# Mutating a nanobody against UPF0122 protein GX498_09090

The target is UPF0122 protein GX498_09090 from Eubacteriales: MIEDVVKKTLLFDFYGQLLTDKQRNIVEMYYGHDLSLSEISEQIGISRQGVYDTLKRAEATLEEYEDRLKLVDRFLQQKKILSDITSMLDEIINEGYDDIEDIKNRLKKIKIFIEKLD

The starting nanobody, numbered sequentially along its chain: QVQLVESGGGMVQPGGSLRLSCAASGFNFNFDYAHWVRRAPGKGPEWVSTIKTTTGSTSYADSVEGRFTISRDNAKNTLYLQMNSLKPEDTALYYCAKLGFPSRGGPGAYWGQGTQVTVSS

Folding the sequences together gives this model.
């Protein structure tokens, strides 16, 4: 599933600075440069199993930070709210309507969504 | 270039107080969340406190609630952690963090290098 790789990359974008240099290098090689475990093993000079163990410990550390801090979750929630607001504005601008009361109701809904960003 | 620099750590006796600072440069806080996180020797990370920089809304881990206060000075672009009634279990490396803008090519969050707090007799 491509979704799992995308999630791991996002965790690394938020928490990668907290990993050790070794962990960060291995995560960068694997997810950032698409190197295989064997290729990383050759570059770093440790066993393939050692690369795998380091990668899995790094992933667990990234997930632990997210469980406590929720920075990725907050970012995704904000992005969704902004996307919903943009869509509602596009509907008002692009699709037209004749009823002023409908416009007012749509604007009130947008105002509620904006308050969720706060 | 965005940087966060923590300071104010040191050695203090149990019951004492310290005030940690986290100075930001290269980027202003806005309506993001800012955090304090700590890591004790041999342990994983522990979330300590969060402030929403626009509203001033705060939250704390149970272990520090009532003893620690997170705050921000907008004019100085600085985050603070006032730590009172310190206990030996508060001994840790303390980090500050804030959200970044990953859509602009930077990291999703920025972290400082940490400042050491040691509580011992």
């Amino acid at each position: 599933m491509i979704e799992d790789v995308v999630k791991k990359t996002l965790l690394f974008d938020f928490y990668g600075q907290l990993l050790t240099d070794k962990q960060r290098n291995i995560v960068e090689m694997y997810y950032g440069h698409d190197l295989s475990l064997s290729e990383i093993s050759e570059q770093i000079g440790i066993s393939r199993q050692g690369v795998y163990d380091t990668l899995k410990r790094a992933e667990a550390t990234l997930e632990e930070y997210e469980d406590r801090l929720k920075l990725v979750d907050r970012f995704l929630q904000q992005k969704k709210i902004l996307s919903d607001i943009t869509s509602m504005l596009d509907e008002i601008i692009n699709e037209g309507y004749d009823d002023i009361e409908d416009i007012k109701n749509r604007l009130k809904k947008i105002k509620i969504f904006i308050e969720k960003l706060d | 270039q965005v940087q966060l620099v923590e300071s104010g750590g040191g050695m203090v006796q149990p019951g004492g107080s310290l005030r940690l600072s986290c100075a930001a440069s290269g980027f202003n806080f806005n309506f993001d969340y800012a955090h304090w996180v700590r890591r004790a020797p041999g342990k994983g990370p522990e979330w300590v406190s969060t402030i929403k920089t626009t509203t001033g809304s705060t939250s704390y881990a149970d272990s520090v609630e009532g003893r620690f206060t997170i705050s921000r000075d907008n004019a100085k672009n600085t985050l603070y952690l006032q730590m009172n009634s310190l206990k030996p279990e508060d001994t840790a490396l303390y980090y500050c963090a804030k959200l970044g803008f990953p859509s602009r090519g930077g990291p999703g969050a920025y972290w400082g290098q940490g400042t050491q707090v040691t509580v011992s007799s």

All structures and binding outcomes here are computed predictions, not assay results.

## Design 1: K52D+G108A

In the K52D+G108A variant, predicted binding is weaker than in the starting design. Originally, the binder's Lys52 in CDR2 rests against target Asp118, and Gly108 in CDR3 shares a backbone hydrogen bond with target Asp13. The mutant cannot be placed reliably, so its contacts are unknown. An aspartate near Asp118 could be repelled, but neither mutation is tested alone. The starting design is kept.

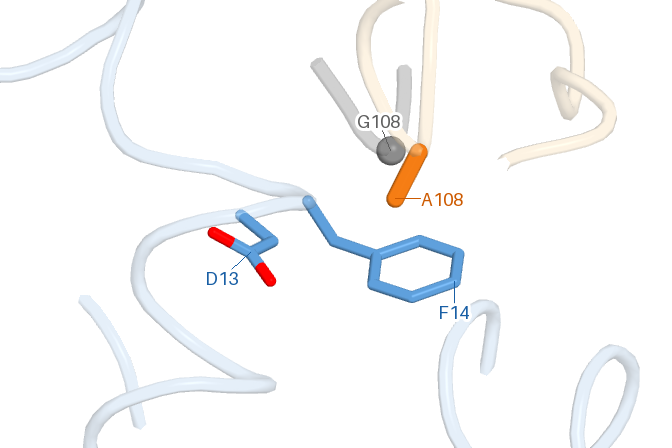
G108A beside target Asp13 and Phe14, with the old side chain gray, the new one orange and target residues blue. Here and below, any dashes link polar atoms that lie close in one sampled model; the text counts only contacts that most of the models share.

## Design 2: L99V+G108Y

L99V+G108Y, placed in the starting design, shifts predicted binding favorably. In CDR3, the shorter Val99 keeps leucine's contact with target Phe14 but no longer reaches Leu71. Tyr108 retains the backbone bond to target Asp13 and lays its ring against Asp13, Phe14 and Phe75.

Elsewhere, binder Phe101 replaces Pro102 against target Phe75, Tyr33 gains a hydrogen bond to the backbone of target Leu117, and Lys52 leaves target Asp118. Better cover for the two target phenylalanines may explain the gain. Both mutations are carried forward.

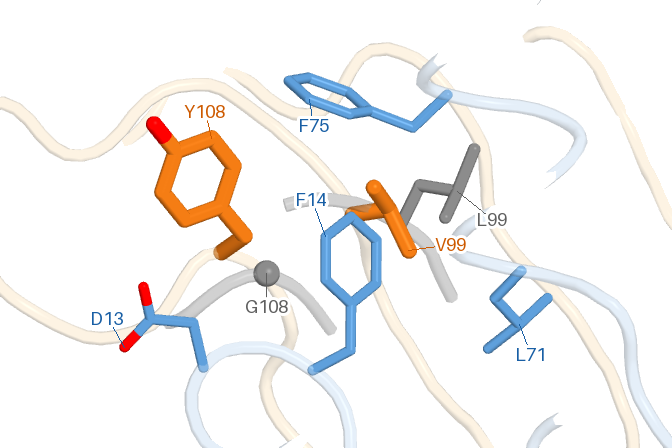
G108Y and L99V with target Asp13, Phe14, Leu71 and Phe75.

## Design 3: S57H

For S57H, the computed result is parity with the best design so far. Ser57 in CDR2 only grazes target Asp118, and histidine finds no lasting partner, so there seems little to lose. A new hydrogen bond from the backbone of binder Pro45 to target Arg68 brings no net benefit. Ser57 stays.

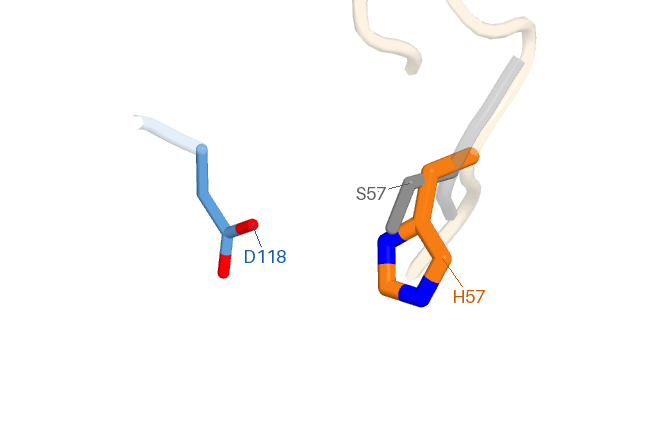
S57H near target Asp118.

## Design 4: Y33H+H35Y+A109N

With Y33H+H35Y+A109N in place, predicted binding falls sharply. All three original residues touch the target. In CDR1, Tyr33 meets target Gln78 and Leu117, and His35 lies against target Leu71. In CDR3, Ala109 sits on target Phe14 and bonds backbone to backbone with Asp13.

The mutant has no dependable modelled position. Larger side chains at 35 and 109 may crowd the interface, but the cause is unresolved. The mutations are dropped.

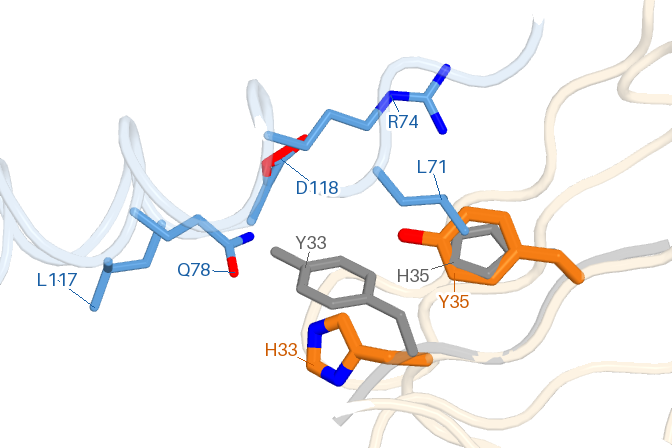
Y33H and H35Y with target Leu71, Arg74, Gln78, Leu117 and Asp118.

## Design 5: Y33P+T53W+Y108G

The Y33P+T53W+Y108G binder is predicted to perform like the best design so far. Pro33 loses tyrosine's hydrogen bond to target Leu117 and only brushes Arg74 and Gln78. Position 53 in CDR2 makes no stable contact as either residue. Gly108 gives up the ring contacts but keeps the backbone bond to target Asp13.

Binder Lys52 returns to target Asp118, and Pro102 takes over from Phe101 on target Phe75, which may offset the loss of both tyrosines. None of the mutations is kept.

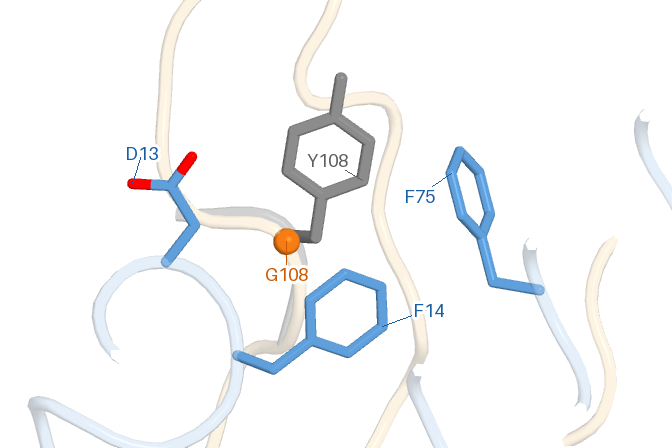
Y108G with target Asp13, Phe14 and Phe75.

## Design 6: S57E+F101I

In the S57E+F101I variant, modelled binding is weaker than in the best design so far. Glu57 puts a negative charge near target Asp118, where serine was neutral. In CDR3, Ile101 loses the contact that phenylalanine made with target Phe75. Repulsion, lost packing or both could be responsible, and the pair is discarded.

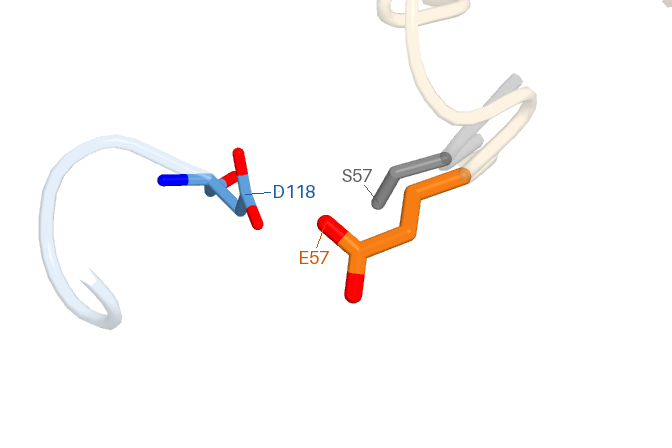
S57E beside target Asp118.

## Design 7: P107G

P107G, added to the best design so far, shifts predicted binding favorably. Pro107 in CDR3 only skims target Asp13, whereas glycine lightly touches Leu10, Asp13, Phe14 and Phe75. Binder Val99 now reaches target Phe75 too.

There are losses as well: Tyr33 gives up its bond to target Leu117, and Tyr108 its bond to target Asp13 and its contact with Phe14. Removing the rigid proline plausibly lets the loop settle more comfortably over this hydrophobic patch. P107G is carried forward.

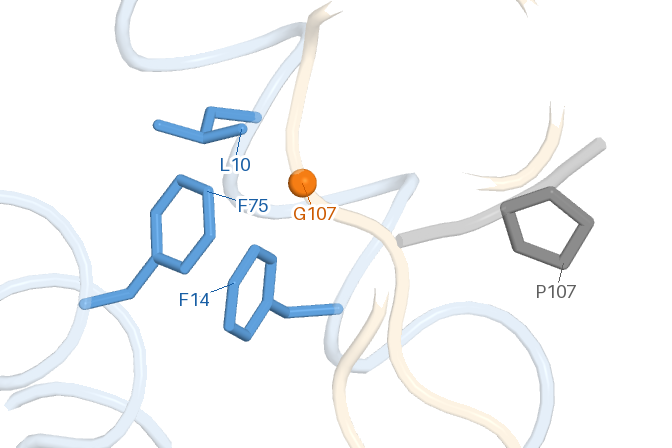
P107G with target Leu10, Phe14 and Phe75, the old binder laid onto the new pose.

## Design 8: S59Q+G106I+A109T

For S59Q+G106I+A109T, the computed result is a large loss relative to the best design so far. Gln59 in CDR2 turns a faint contact with target Arg74 into a hydrogen bond, though binder Thr50 loses its hold on that arginine. Ile106 lacks glycine's light touch on target Phe75. Thr109 still meets target Phe14 but loses the backbone bond to Asp13.

A branched side chain at 109 may hold the two backbones apart, although the other mutations could contribute. All three are dropped.

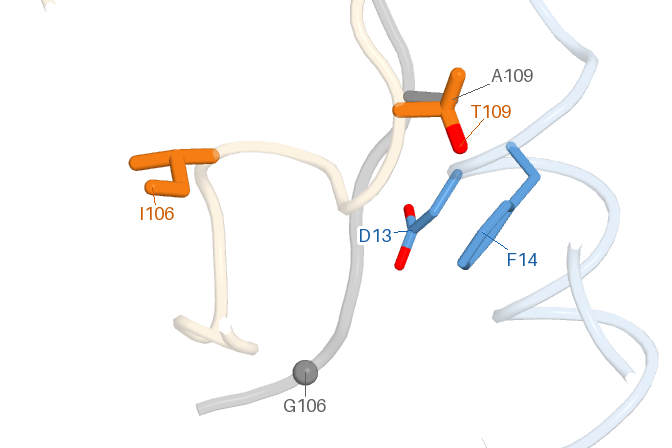
A109T and G106I with target Asp13 and Phe14.

## Design 9: Y33S+S57E+Y108G

With Y33S+S57E+Y108G in place, predicted binding stays level. Ser33 gives up tyrosine's contacts with target Arg74 and Gln78, including a hydrogen bond to the latter, and just reaches Asp118. Glu57 has no steady partner, and Gly108 only brushes target Asp13 and Phe14.

Binder Thr50 leaves target Arg74, while Lys52 gains target Asp118 and framework Trp111 gains target Leu69. These changes appear to cancel, and the best design so far is unchanged.

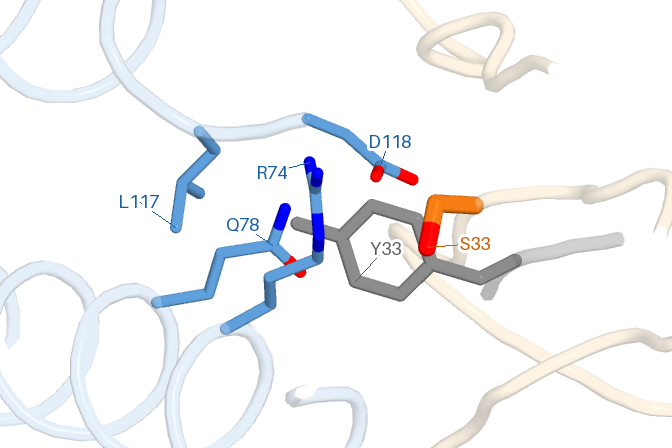
Y33S with target Arg74, Gln78, Leu117 and Asp118.

## Design 10: T54R

The T54R binder is predicted to underperform the best design so far. Thr54 in CDR2 has no lasting contact, and arginine only grazes target Leu117. Binder Lys52 gains both packing and a hydrogen bond at target Asp118, so the contacts do not explain the loss. The mutation is not adopted here.

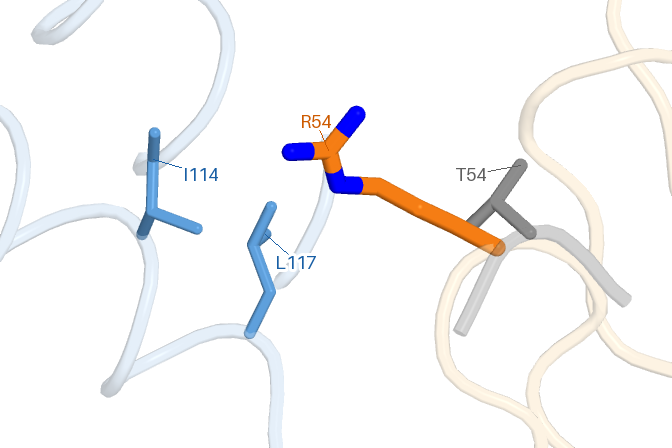
T54R near target Ile114 and Leu117.

## Design 11: F101L

In the F101L variant, modelled binding is about as strong as in the best design so far. Leucine lies against target Phe75 as phenylalanine does, suggesting that this contact needs hydrophobic reach more than an aromatic ring. Binder Tyr33 trades its contact with target Arg74 for a bond to the Leu117 backbone. Phe101 stays.

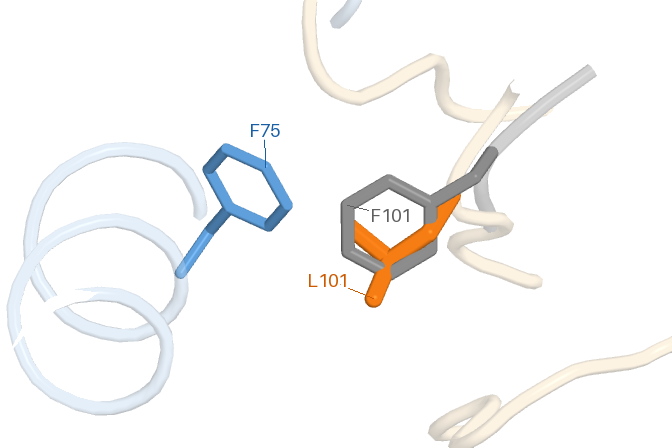
F101L beside target Phe75.

## Design 12: Y33S+T54R+Y108G

Y33S+T54R+Y108G, placed in the best design so far, shifts predicted binding favorably. The new residues themselves touch little. Ser33 loses tyrosine's hold on target Arg74 and Gln78, Arg54 skims target Ile114 and Leu117, and Gly108 lightly meets target Asp13 and Phe14.

In the binder's framework, Trp47 takes Thr50's place against target Arg74, and Trp111 gains target Leu69. Removing two bulky tyrosines may let the nanobody seat differently. Yet the same removals give parity alongside S57E, and T54R alone is unfavorable, so the benefit seems to depend on the combination. All three are carried forward.

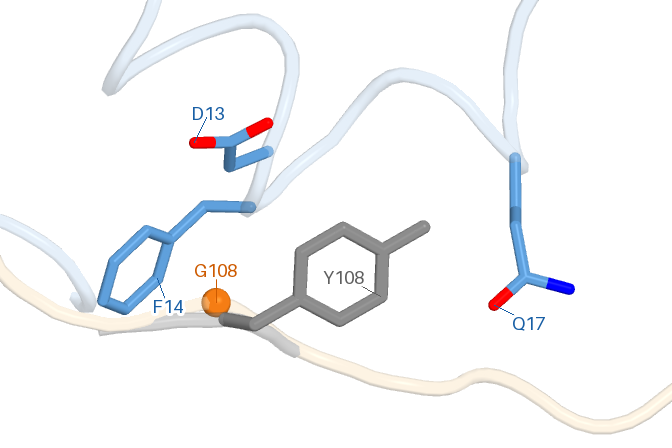
Y108G with target Asp13, Phe14 and Gln17.

## Design 13: S57H+G106V

For S57H+G106V, the computed result is parity with the best design so far. Binder Ser57 now donates a hydrogen bond to target Asp118, and histidine keeps the contact without the bond. Val106 adds a faint touch on target Leu10 to those glycine makes with Phe75 and Lys79. Both sites appear to tolerate these larger residues, but neither mutation is kept.

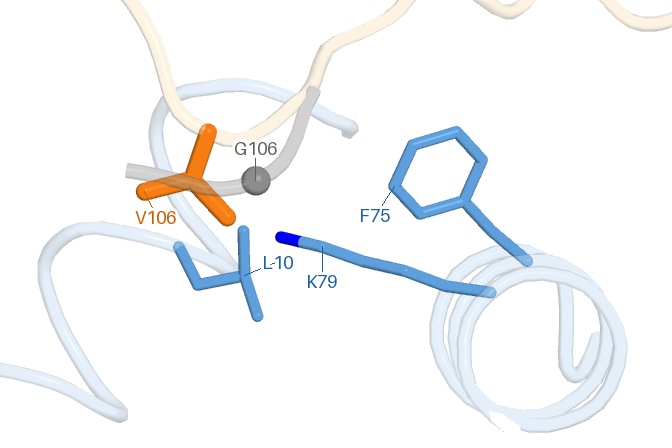
G106V with target Leu10, Phe75 and Lys79.

## Design 14: D32H+K52V+A109H

With D32H+K52V+A109H in place, predicted binding falls steeply. Binder Asp32 and Lys52 each form a hydrogen bond with target Gln78, and both bonds vanish: His32 has no stable partner, and Val52 lies against target Asp118. His109 loses alanine's backbone bond to target Asp13 and its contact with Phe14, and merely grazes Gln17.

The nanobody shifts. Its Arg54 bonds to the backbone of target Ile114 and Pro102 meets target Phe75, but Trp47 leaves target Arg74 and Thr55 leaves target Asp118. Losing anchors in all three loops probably outweighs the new contacts. The mutations are discarded.

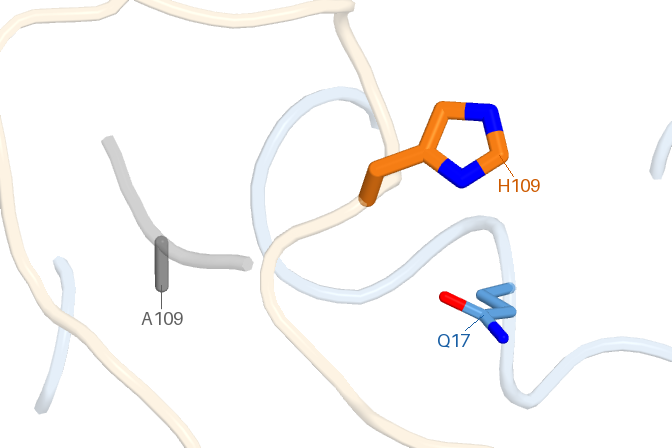
A109H near target Gln17, the old binder laid onto the new pose.

## Design 15: R54S

The R54S binder is expected to perform like the best design so far. Serine exchanges arginine's faint contacts with target Ile114 and Leu117 for an equally faint one with Gln78. Binder Lys52 gains contacts with target Leu117 and Asp118, including a hydrogen bond to the latter's backbone. Arg54 thus appears dispensable, but it stays.

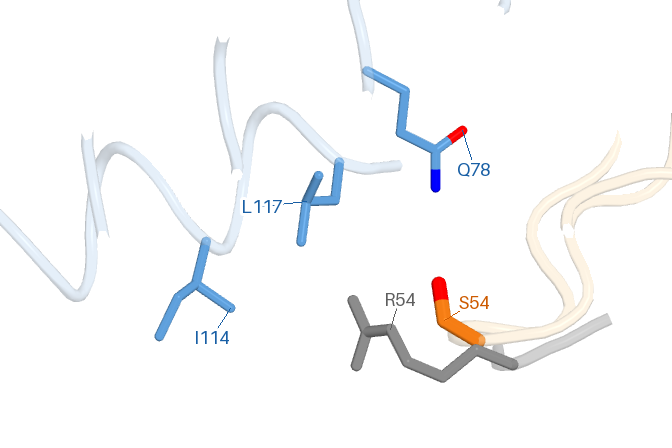
R54S with target Gln78, Ile114 and Leu117.

## Design 16: R54S+G107Y+G108A

In the R54S+G107Y+G108A variant, predicted binding is weaker than in the best design so far. Ser54 makes no lasting contact. Where the glycines touch only lightly, Tyr107 presses on target Phe14 and Phe75, and Ala108 on target Asp13. Because R54S alone is neutral, the CDR3 mutations are the likelier cause, perhaps by restricting the loop's shape despite the added packing. None is kept.

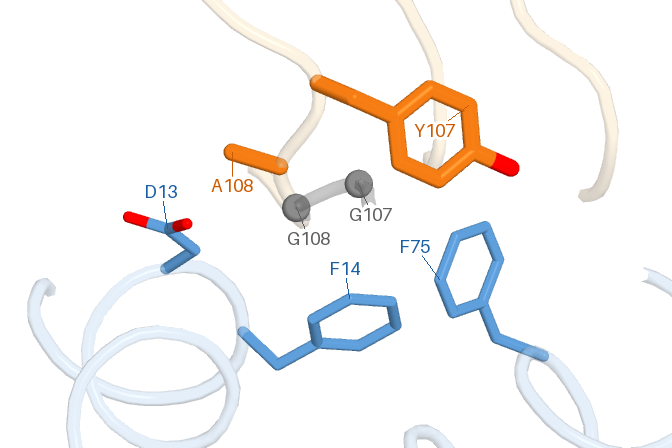
G107Y and G108A with target Asp13, Phe14 and Phe75.

## The final design: Y33S+T54R+L99V+P107G

Design 12 is the best overall, with position 108 back at its original glycine. It is predicted to bind far better than the starting design, and its interface is modelled with moderate confidence.

Its sequence is: QVQLVESGGGMVQPGGSLRLSCAASGFNFNFDSAHWVRRAPGKGPEWVSTIKTRTGSTSYADSVEGRFTISRDNAKNTLYLQMNSLKPEDTALYYCAKVGFPSRGGGGAYWGQGTQVTVSS

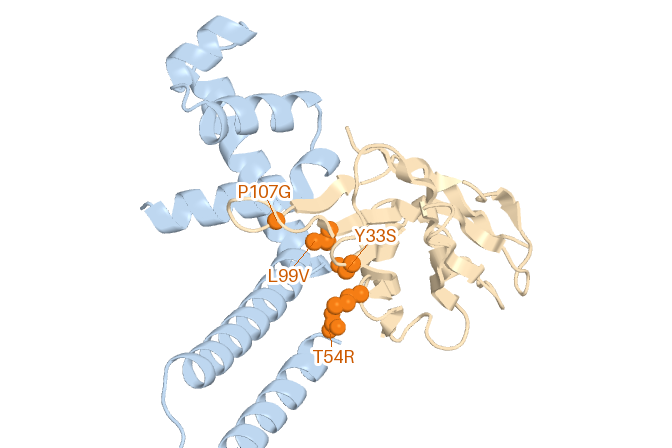
The whole final complex, with the target pale blue, the binder pale orange and side chains that differ from the start as orange spheres.

## What this target wants from a binder

The predictions favor hydrophobic cover for target Phe14 and Phe75, supplied by binder Val99, Ala109 and phenylalanine or leucine at 101. They favor glycine at 107, and glycine suffices at 108. A small residue at 109 looks safest for the backbone bond to target Asp13: every design replacing Ala109 fares far worse, though each carries other mutations.

The binder's framework provides a second, largely hydrophobic surface that these mutations leave untested. Trp111 contacts target Tyr15, Leu18, Leu69 and Leu71 and forms hydrogen bonds with Phe14 and Gln17. Binder Val37 and Pro45 meet target Leu69, Tyr95 meets Leu18, Trp47 meets Arg74, and Arg39 bonds to Tyr65.

In CDR1 and CDR2, the predictions favor polar side chains: His35 against target Leu71, Asp32 and Lys52 for target Gln78, and Thr55 and Ser57 for target Asp118. A small residue at 33 helps only as part of a combination. The predictions advise caution with acidic residues close to target Asp118, with replacing binder Lys52, and with rigid or bulky residues at 107, even when these add contacts.